# Refining a nanobody against a Bacteroidota response regulator

The target was a response regulator transcription factor from Bacteroidota, possibly just one domain of the protein. Its binding site was largely helical, with leucines set among charged residues and loops at the margins.

Target sequence: MAELQFSLTERERDILLLIRLGKSNKEIAADLDVSVNTVKTHMRNLFTKLKVNNRTQASHMAEYLVEK

The starting binder was a nanobody (VHH) of 125 residues: QVQLVETGGGLVQAGGSLRLSCAASGRSISDYTMAWFRQAPGTEREFVALIFISGRLVYADSVKGRFVISRDNDKNMAYLQMNSLKSEDTAIYYCGALRVFPDPELGKPVIETYWGQGTQVTVSS

Here is the predicted structure of the unmutated complex.
């Protein structure tokens, strides 16, 4: 059996952090100096790897322990 | 475990400058995206700036051209140089360390996040 269903690229990790920070696709594209279409492609791959359907679900999947 | 301590806050007149420091301990910040957030009374915590591990910089529109984030991995420090301060910059400023951790045991990625206790910046007119 495959042990991991996903392996996030550096760009996918950066996008996940920016989604967690509440950034829109336009903002992410500007922040990373890429087109909005490139962001959408990365997001589609990210959502597939996370087995989610939208950015709200992606944000919840990346939940973690918050500050002391 | 990463512990973060912010320093350099204080009272400053509008148009002035402050430099905030964020001292990290426990682990090297070289593996983390470093960020600054701020929160004024009665508002939600607001993104200010981040610096990715790659060195790429991201700023909120409200601070672009006035604030400069930086890091010194050898000293385990992050900084926020704040210039041309305005009254709306008044807030508690928090340093954060973030990384995406692909945890194969959990079967999902997680965002590991640490926050400092904050340092008050007050800008008077």
């Amino acid at each position: 059996m495959a042990e991991l269903q996903f392996s996030l690229t550096e760009r996918e990790r950066d996008i996940l952090l920016l989604i967690r920070l509440g950034k829109s696709n336009k903002e992410i594209a500007a922040d990373l100096d890429v087109s909005v279409n490139t962001v959408k492609t990365h997001m589609r791959n990210l959502f597939t790897k996370l087995k989610v359907n939208n950015r709200t679900q992606a944000s919840h999947m990346a939940e973690y322990l918050v500050e002391k | 475990q990463v512990q973060l301590v912010e320093t350099g806050g204080g009272l400053v007149q509008a148009g002035g400058s402050l430099r905030l420091s964020c001292a990290a301990s426990g682990r090297s910040i070289s593996d983390y995206t470093m960020a600054w957030f701020r929160q004024a009374p009665g508002t939600e915590r607001e993104f200010v700036a981040l610096i990715f591990i790659s060195g790429r910089l991201v700023y909120a529109d409200s601070v672009k051209g006035r604030f400069v984030i930086s890091r010194d991995n050898d000293k385990n420090m992050a900084y926020l140089q704040m210039n041309s301060l305005k009254s709306e910059d008044t807030a508690i400023y928090y340093c954060g360390a973030l990384r995406v951790f692909p945890d194969p045991e959990l079967g999902k990625p997680v965002i590991e996040t640490y926050w400092g206790q904050g340092t008050q910046v007050t800008v008077s007119s």

Residues are numbered sequentially along each chain, not by an antibody scheme. All structures and changes in binding described here were predicted, not measured. Each step made one or two substitutions in the binder and compared the result with the reference, the best design up to that point.

## Step 1: R56K + T113I

The first step examined R56K + T113I. In CDR2, R56 rested against target L32, while T113 in CDR3 grazed target L65 and E67. Predicted binding was essentially unaffected, and the starting design remained the reference.

K56 kept the L32 contact and I113 settled against L65. The binder also shifted, bringing its D61 near the like-charged target E27, so small gains and costs may have cancelled.

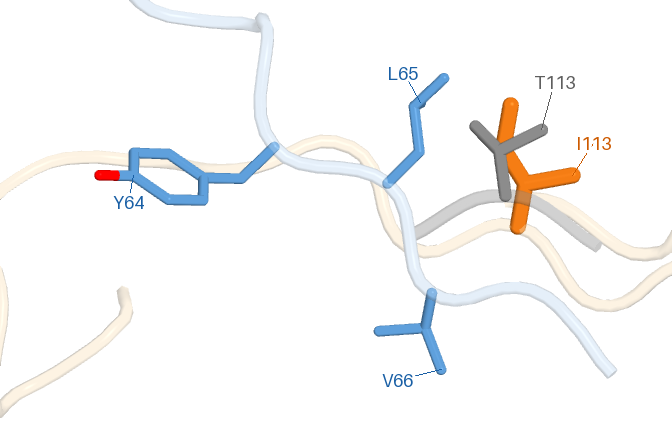
T113I beside target Y64, L65 and V66, with the old side chain in gray, the new one in orange and target residues in blue. Only one of the repeated predictions is pictured each time, with dashes for its possible hydrogen bonds; the text goes by what most predictions agree on, which may be fewer bonds.

## Step 2: F52M

F52 in CDR2 lay against target D14, L18 and L32. Compared with the reference, F52M was predicted to reduce affinity, and it was discarded.

Methionine reached the same residues, while elsewhere binder T33 gained target L17 and binder I111 lost target L16. A flexible chain probably filled this site less well than a broad, rigid ring.

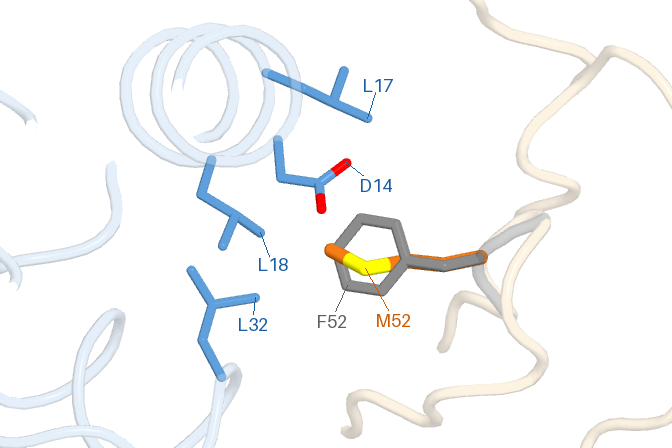
F52M with target D14, L17, L18 and L32.

## Step 3: V58F

V58, also in CDR2, sat against target D31. Next to the reference, the V58F variant was predicted to bind far worse, and valine was kept.

The variant could not be placed reliably on the target, leaving no contacts to interpret. The larger ring may simply have lacked room.

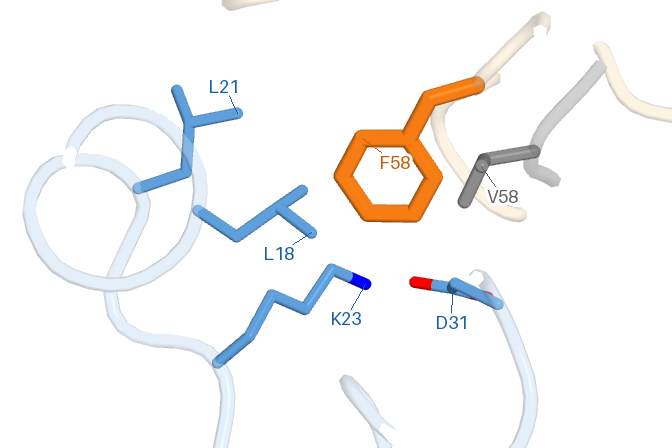
V58F with target L18, L21, K23 and D31.

## Step 4: T113D

T113D returned to the threonine that lay just within reach of target L65 and E67. When the binder took it on, the result was an improvement in predicted binding, and the variant became the reference.

D113 formed a salt bridge with target R20. A marginal contact had become a complementary charge pair, which the isoleucine of step 1 could not supply, and this likely accounted for the gain.

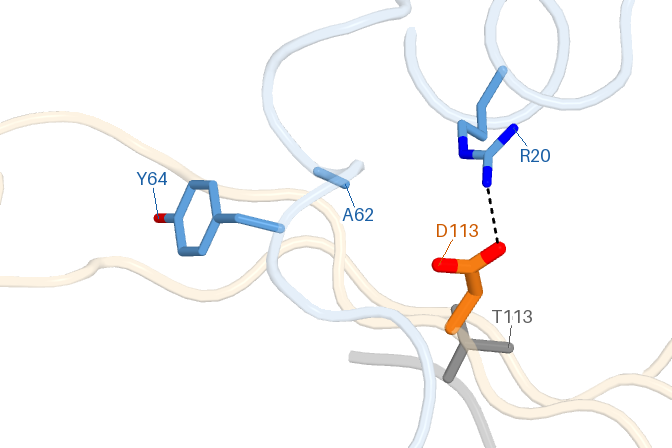
T113D with target R20, A62 and Y64.

## Step 5: L98Y + P109D

Both positions belonged to CDR3. L98 contacted target L17 and L21, and P109 nestled against target F6, L8 and L50. Introducing L98Y + P109D lowered predicted binding sharply, and neither was kept.

No dependable binding arrangement emerged. Tyrosine may have crowded the leucines, or aspartate may have put a charge in a nonpolar patch while removing proline's rigidity. Their effects could not be separated.

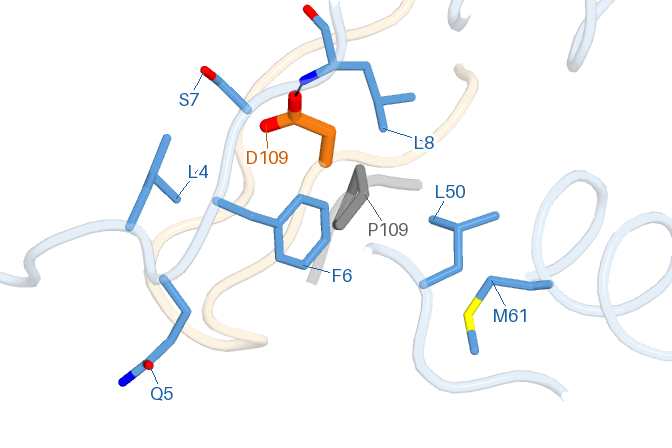
P109D with nearby target residues, including F6, L8, L50 and M61.

## Step 6: R56K + D103E

This step examined R56K + D103E. R56 touched target L32 and lay near the similarly charged target R11, while D103 in CDR3 skimmed target Y64. Predicted binding was about the same, so the reference stood.

K56 held on to L32 without the close approach to R11, and E103 reached target L65. Both substitutions conserved charge, and these local adjustments apparently mattered little.

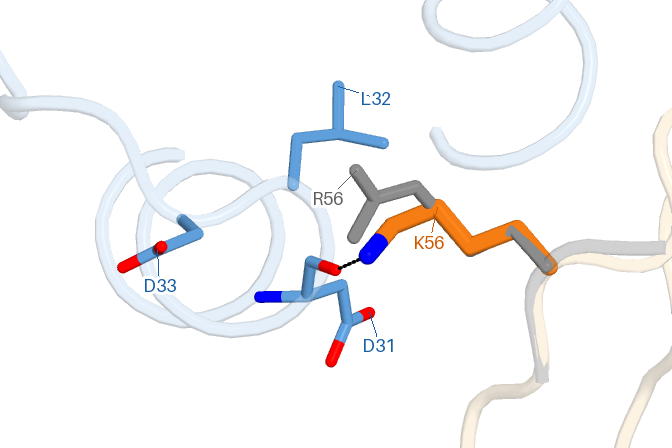
R56K with target D31, L32 and D33.

## Step 7: K108R

K108 in CDR3 lay against target F6 and M61. Relative to the reference, K108R was predicted to enhance affinity, and it was carried forward alongside T113D.

R108 hydrogen-bonded to target Y64 and leaned against Y64 and L65. As the binder repositioned, its P102 met target F6, its V110 met target E67, and its I111 gave up target R20 but made a backbone hydrogen bond with L65. Binder R56 also moved away from target R11. Arginine's longer reach and flat, hydrogen-bonding tip probably helped seat CDR3 along the target's C-terminal stretch.

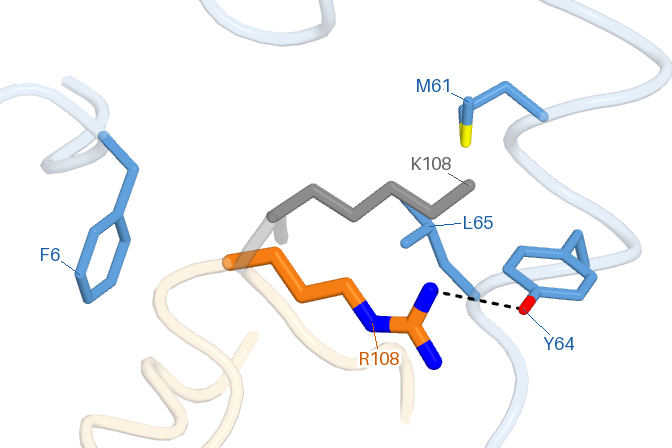
K108R with target F6, M61, Y64 and L65.

## Step 8: P102H + D103E

In CDR3, P102 rested on target F6, which D103 only brushed. The P102H + D103E variant was predicted to bind about as well as the reference and was not adopted.

H102 grazed target S7, E103 made no lasting contact, and binder R56 gained a hydrogen bond to the backbone of target D31. Either this part of the loop contributed little, or the new bond offset the lost contact.

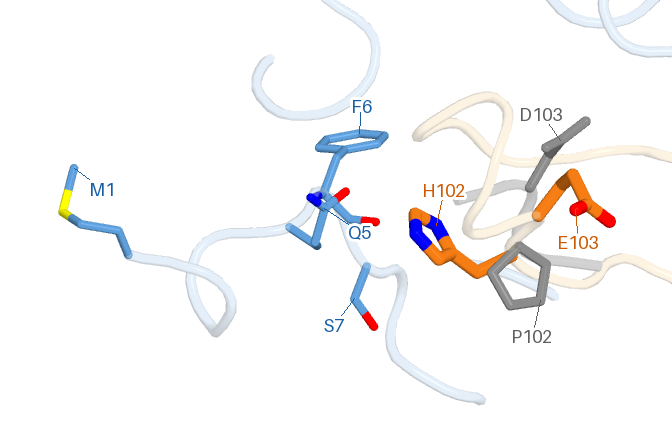
P102H + D103E with target M1, Q5, F6 and S7.

## Step 9: R99Q

R99 in CDR3 made only glancing contact with target L17. Taking on R99Q resulted in a large loss of predicted binding, so arginine stayed.

Q99 touched L17 just as lightly, so its own contacts did not explain the loss. Elsewhere, binder R108 moved from target Y64 and L65 to M61, and binder V110 left target E67, although binder I111 gained L17 and R20. The effect may have been indirect, through the shape of the loop.

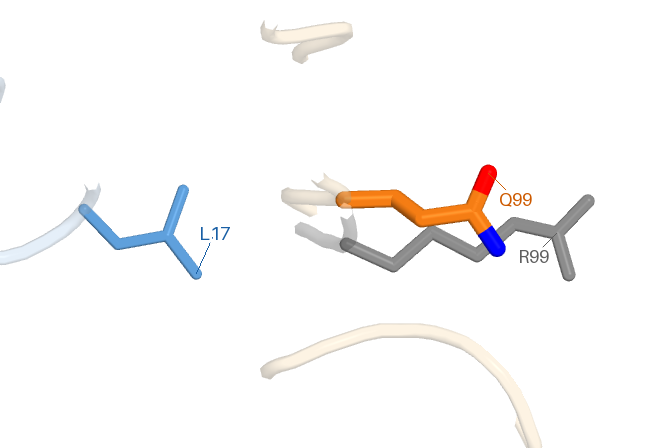
R99Q with target L17.

## Step 10: V110G + D113V

V110 lay against target E67, while D113 paired with target R20 and touched V66. Introducing V110G + D113V greatly lowered predicted binding, and the pair was rejected.

G110 only brushed target M61, and V113 lost the salt bridge, keeping a faint contact with V66. The binder moved, with its R108 leaving target Y64 and L65 and its L98 leaving target L17. Both the lost charge pair and glycine's flexibility could have contributed.

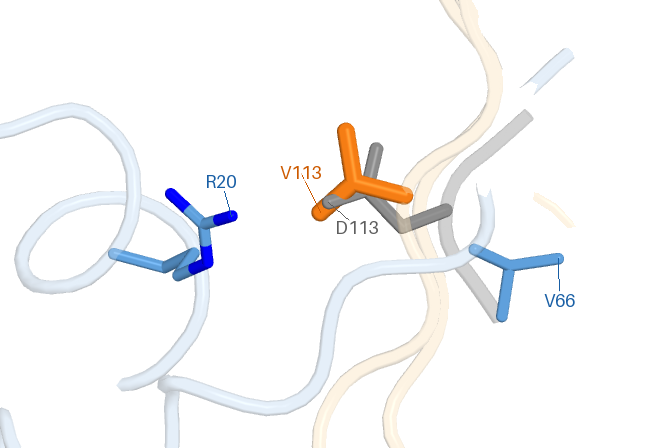
D113V with target R20 and V66.

## Step 11: R56L

Here R56L was examined, replacing the arginine that rested against target L32. Predicted binding was essentially unchanged, and the reference was retained.

L56 made only light contact with target D31 and L32. Together with the lysine variants, this suggested that position 56 needed neither a positive charge nor a close fit.

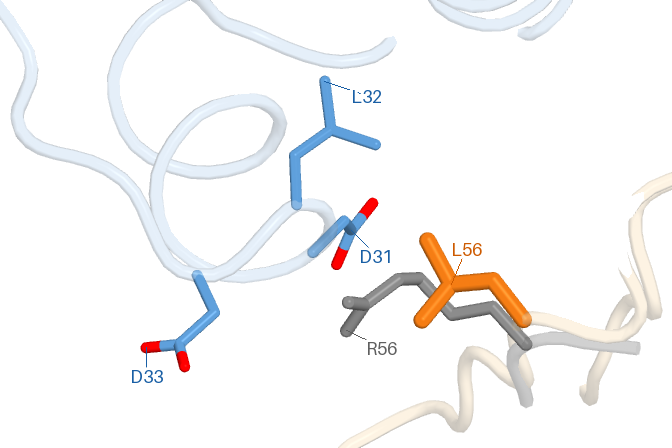
R56L with target D31, L32 and D33.

## Step 12: G107Y + R108N

In CDR3, G107 skimmed target F6, while R108 hydrogen-bonded to target Y64 and contacted Y64 and L65. Compared with the reference, G107Y + R108N was predicted to reduce affinity severely, and it was dropped.

Neither new side chain held a contact with the target. In the altered arrangement, binder V110 lost target E67, and binder I111 lost its backbone hydrogen bond with target L65. Asparagine may have been too short, or replacing glycine may have distorted the loop.

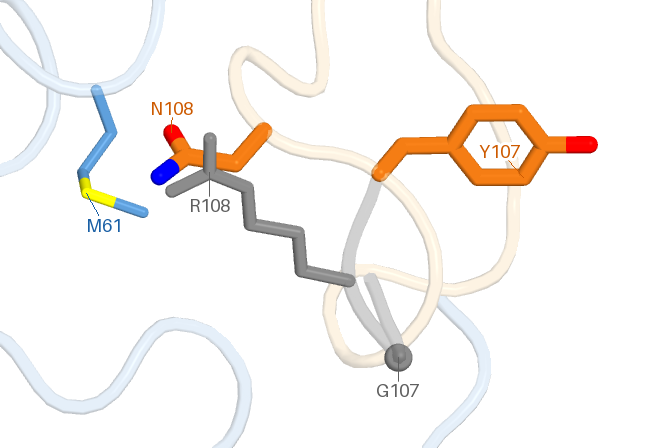
G107Y + R108N near target M61, with the old binder superimposed on the new pose.

## Step 13: D113Y

D113 formed the salt bridge with target R20 and also touched V66. Next to the reference, the D113Y variant was predicted to bind far worse, so aspartate remained.

Y113 lay against target L65 instead. The binder shifted, its R108 traded target Y64 and L65 for M61, and its V110 lost target E67. A bulky neutral ring apparently could not replace the charge pair, which may also have held the loop in place.

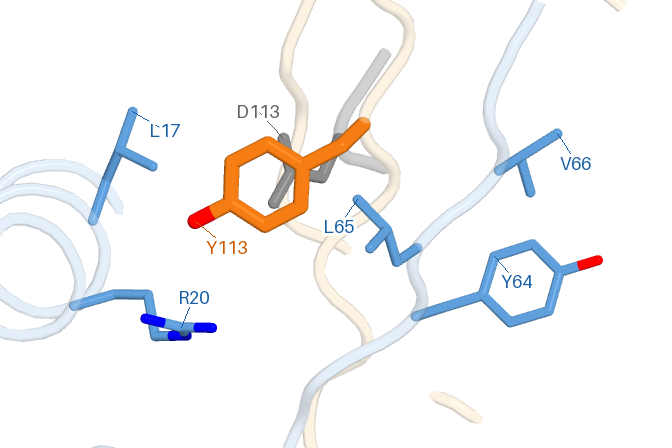
D113Y with target L17, R20, Y64, L65 and V66.

## Step 14: L98M + E112Q

L98 contacted target L17 and L21, while E112 in CDR3 sat near target E67, one negative charge beside another. With L98M + E112Q, the result was an improvement in predicted binding, and both entered the reference.

Q112 lay against E67 and hydrogen-bonded to it, whereas M98 only grazed target L17 and R20. Several other contacts were exchanged, with binder T33 gaining target L17 and binder V100 losing target L16. Turning a repulsion into a hydrogen bond was a plausible source of the gain, but neither substitution was tested alone.

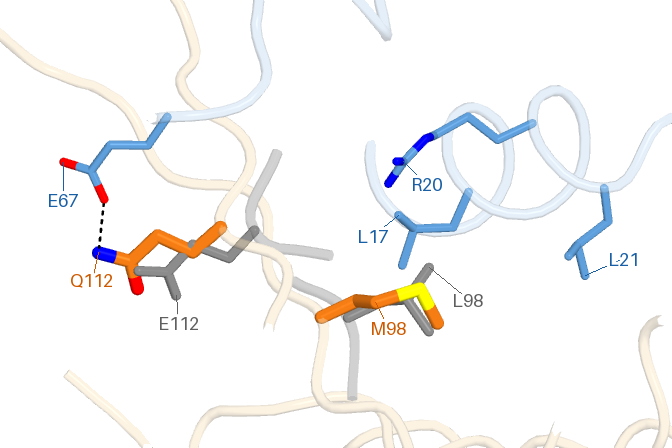
L98M + E112Q with target L17, R20, L21 and E67.

## Step 15: R99Q

R99Q was tried again in the updated reference, where R99 had no persistent contact with the target. Introducing it left predicted binding roughly intact, and it was not adopted.

Q99 likewise stayed clear of the target. The contrast with step 9 suggested that L98M + E112Q had made the loop less dependent on R99, although the contacts did not show how.

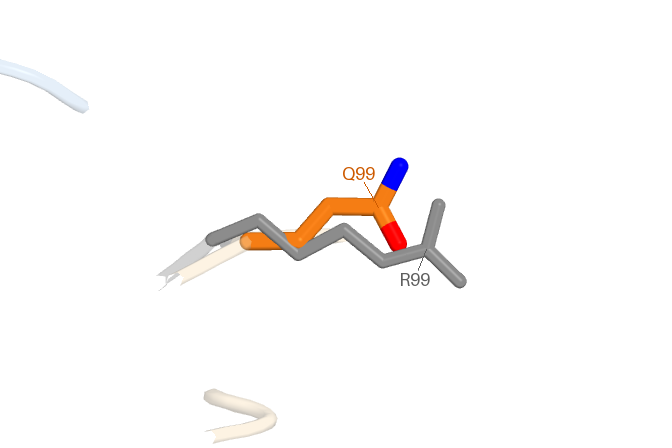
R99Q, with no target residue close enough to be drawn.

## Step 16: V110G

This step examined V110G alone, removing the side chain that rested on target E67. Predicted binding was diminished, and valine was kept.

G110 merely brushed target L65, although binder V100 regained target L16. Valine probably supplied both contact surface and backbone stiffness beside I111. Because the reference had changed, this result could not apportion the larger loss in step 10.

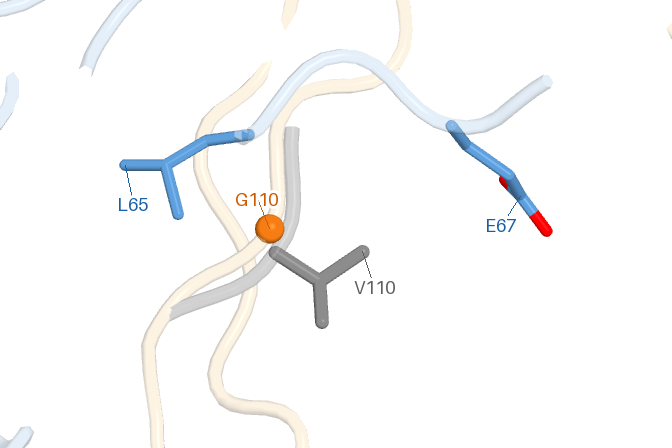
V110G with target L65 and E67.

## Step 17: Q112Y

Q112 touched target E67 and hydrogen-bonded to it. Compared with the reference, Q112Y was predicted to reduce affinity, and it was set aside.

Y112 still lay against E67 but made no hydrogen bond. New contacts from binder M98 to target L17 and L21, and from binder F47 to target K23, did not compensate. Glutamine's amide seemed better placed to partner the glutamate.

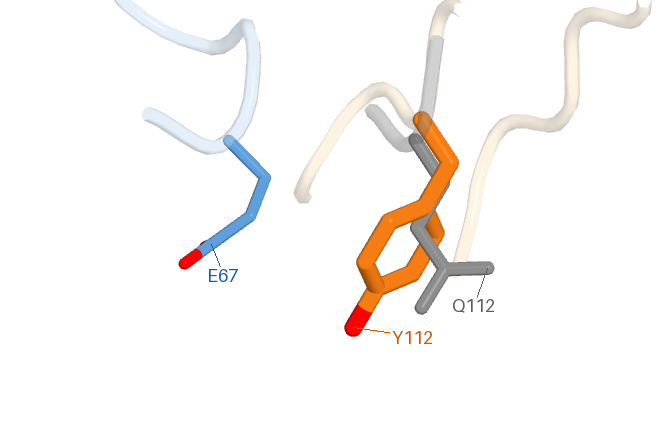
Q112Y with target E67.

## Step 18: F52T

F52 still spanned target D14, L18 and L32. Next to the reference, the F52T variant was predicted to bind worse, and phenylalanine was retained.

T52 reached only D14, and binder P109 lost target L8. Threonine was probably too small to cover the two leucines. With step 2, this pointed to a preference for both the size and the shape of the ring.

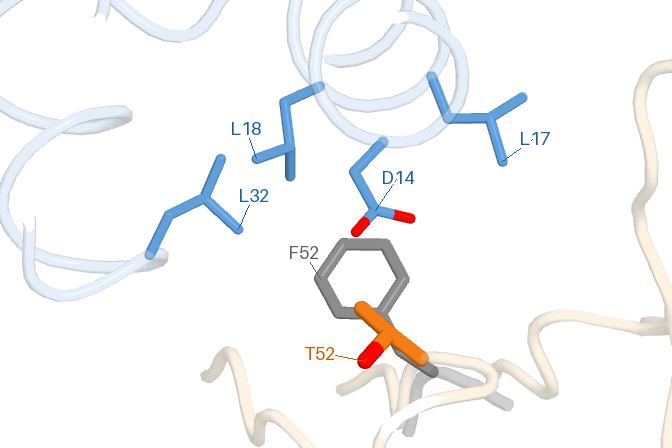
F52T with target D14, L17, L18 and L32.

## The final design: L98M + K108R + E112Q + D113 in place of T113

The best design overall was the reference established in step 14. It differed from the start only in CDR3, was predicted to bind far better, and had a confidently modelled interface.

Final sequence: QVQLVETGGGLVQAGGSLRLSCAASGRSISDYTMAWFRQAPGTEREFVALIFISGRLVYADSVKGRFVISRDNDKNMAYLQMNSLKSEDTAIYYCGAMRVFPDPELGRPVIQDYWGQGTQVTVSS

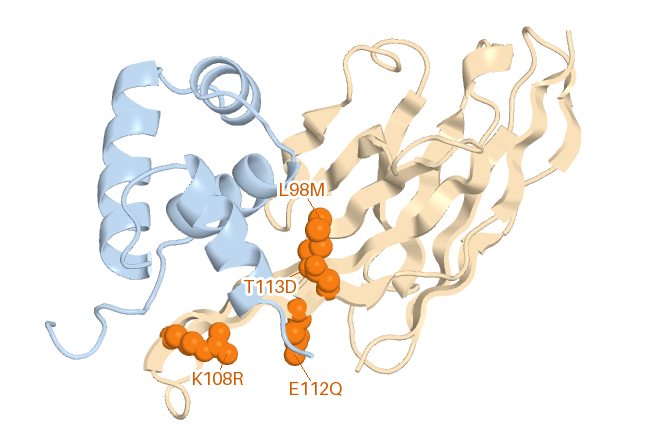
The final complex, with the target in pale blue, the binder in pale orange and the side chains that differ from the start as orange spheres.

## What the predictions favored

The predictions favored nonpolar cover for the target's leucines. Binder F52 lay over target L18 and L32, and neither methionine nor threonine matched it. Binder T33 and V100 met target L17, and framework F37 and F47 met target L21, although these positions were never varied.

In CDR3, the predictions favored aspartate at 113 to pair with target R20, and arginine at 108 beside target L65, although its hydrogen bond to Y64 was not evident in the final model. Facing target E67, they favored valine at 110 and a neutral hydrogen-bonding glutamine at 112, the latter gained together with M98. Between them, I111 made backbone hydrogen bonds with target L65 and E67.

The substitutions to avoid were a bulky ring at 58, tyrosine at 112 or 113, and glycine at 110, along with the pairs L98Y + P109D, G107Y + R108N and V110G + D113V. Positions 56, 102 and 103 tolerated the changes tried. Position 99 was sensitive in one background and tolerant in another, so even a residue with little target contact had to be judged within its loop.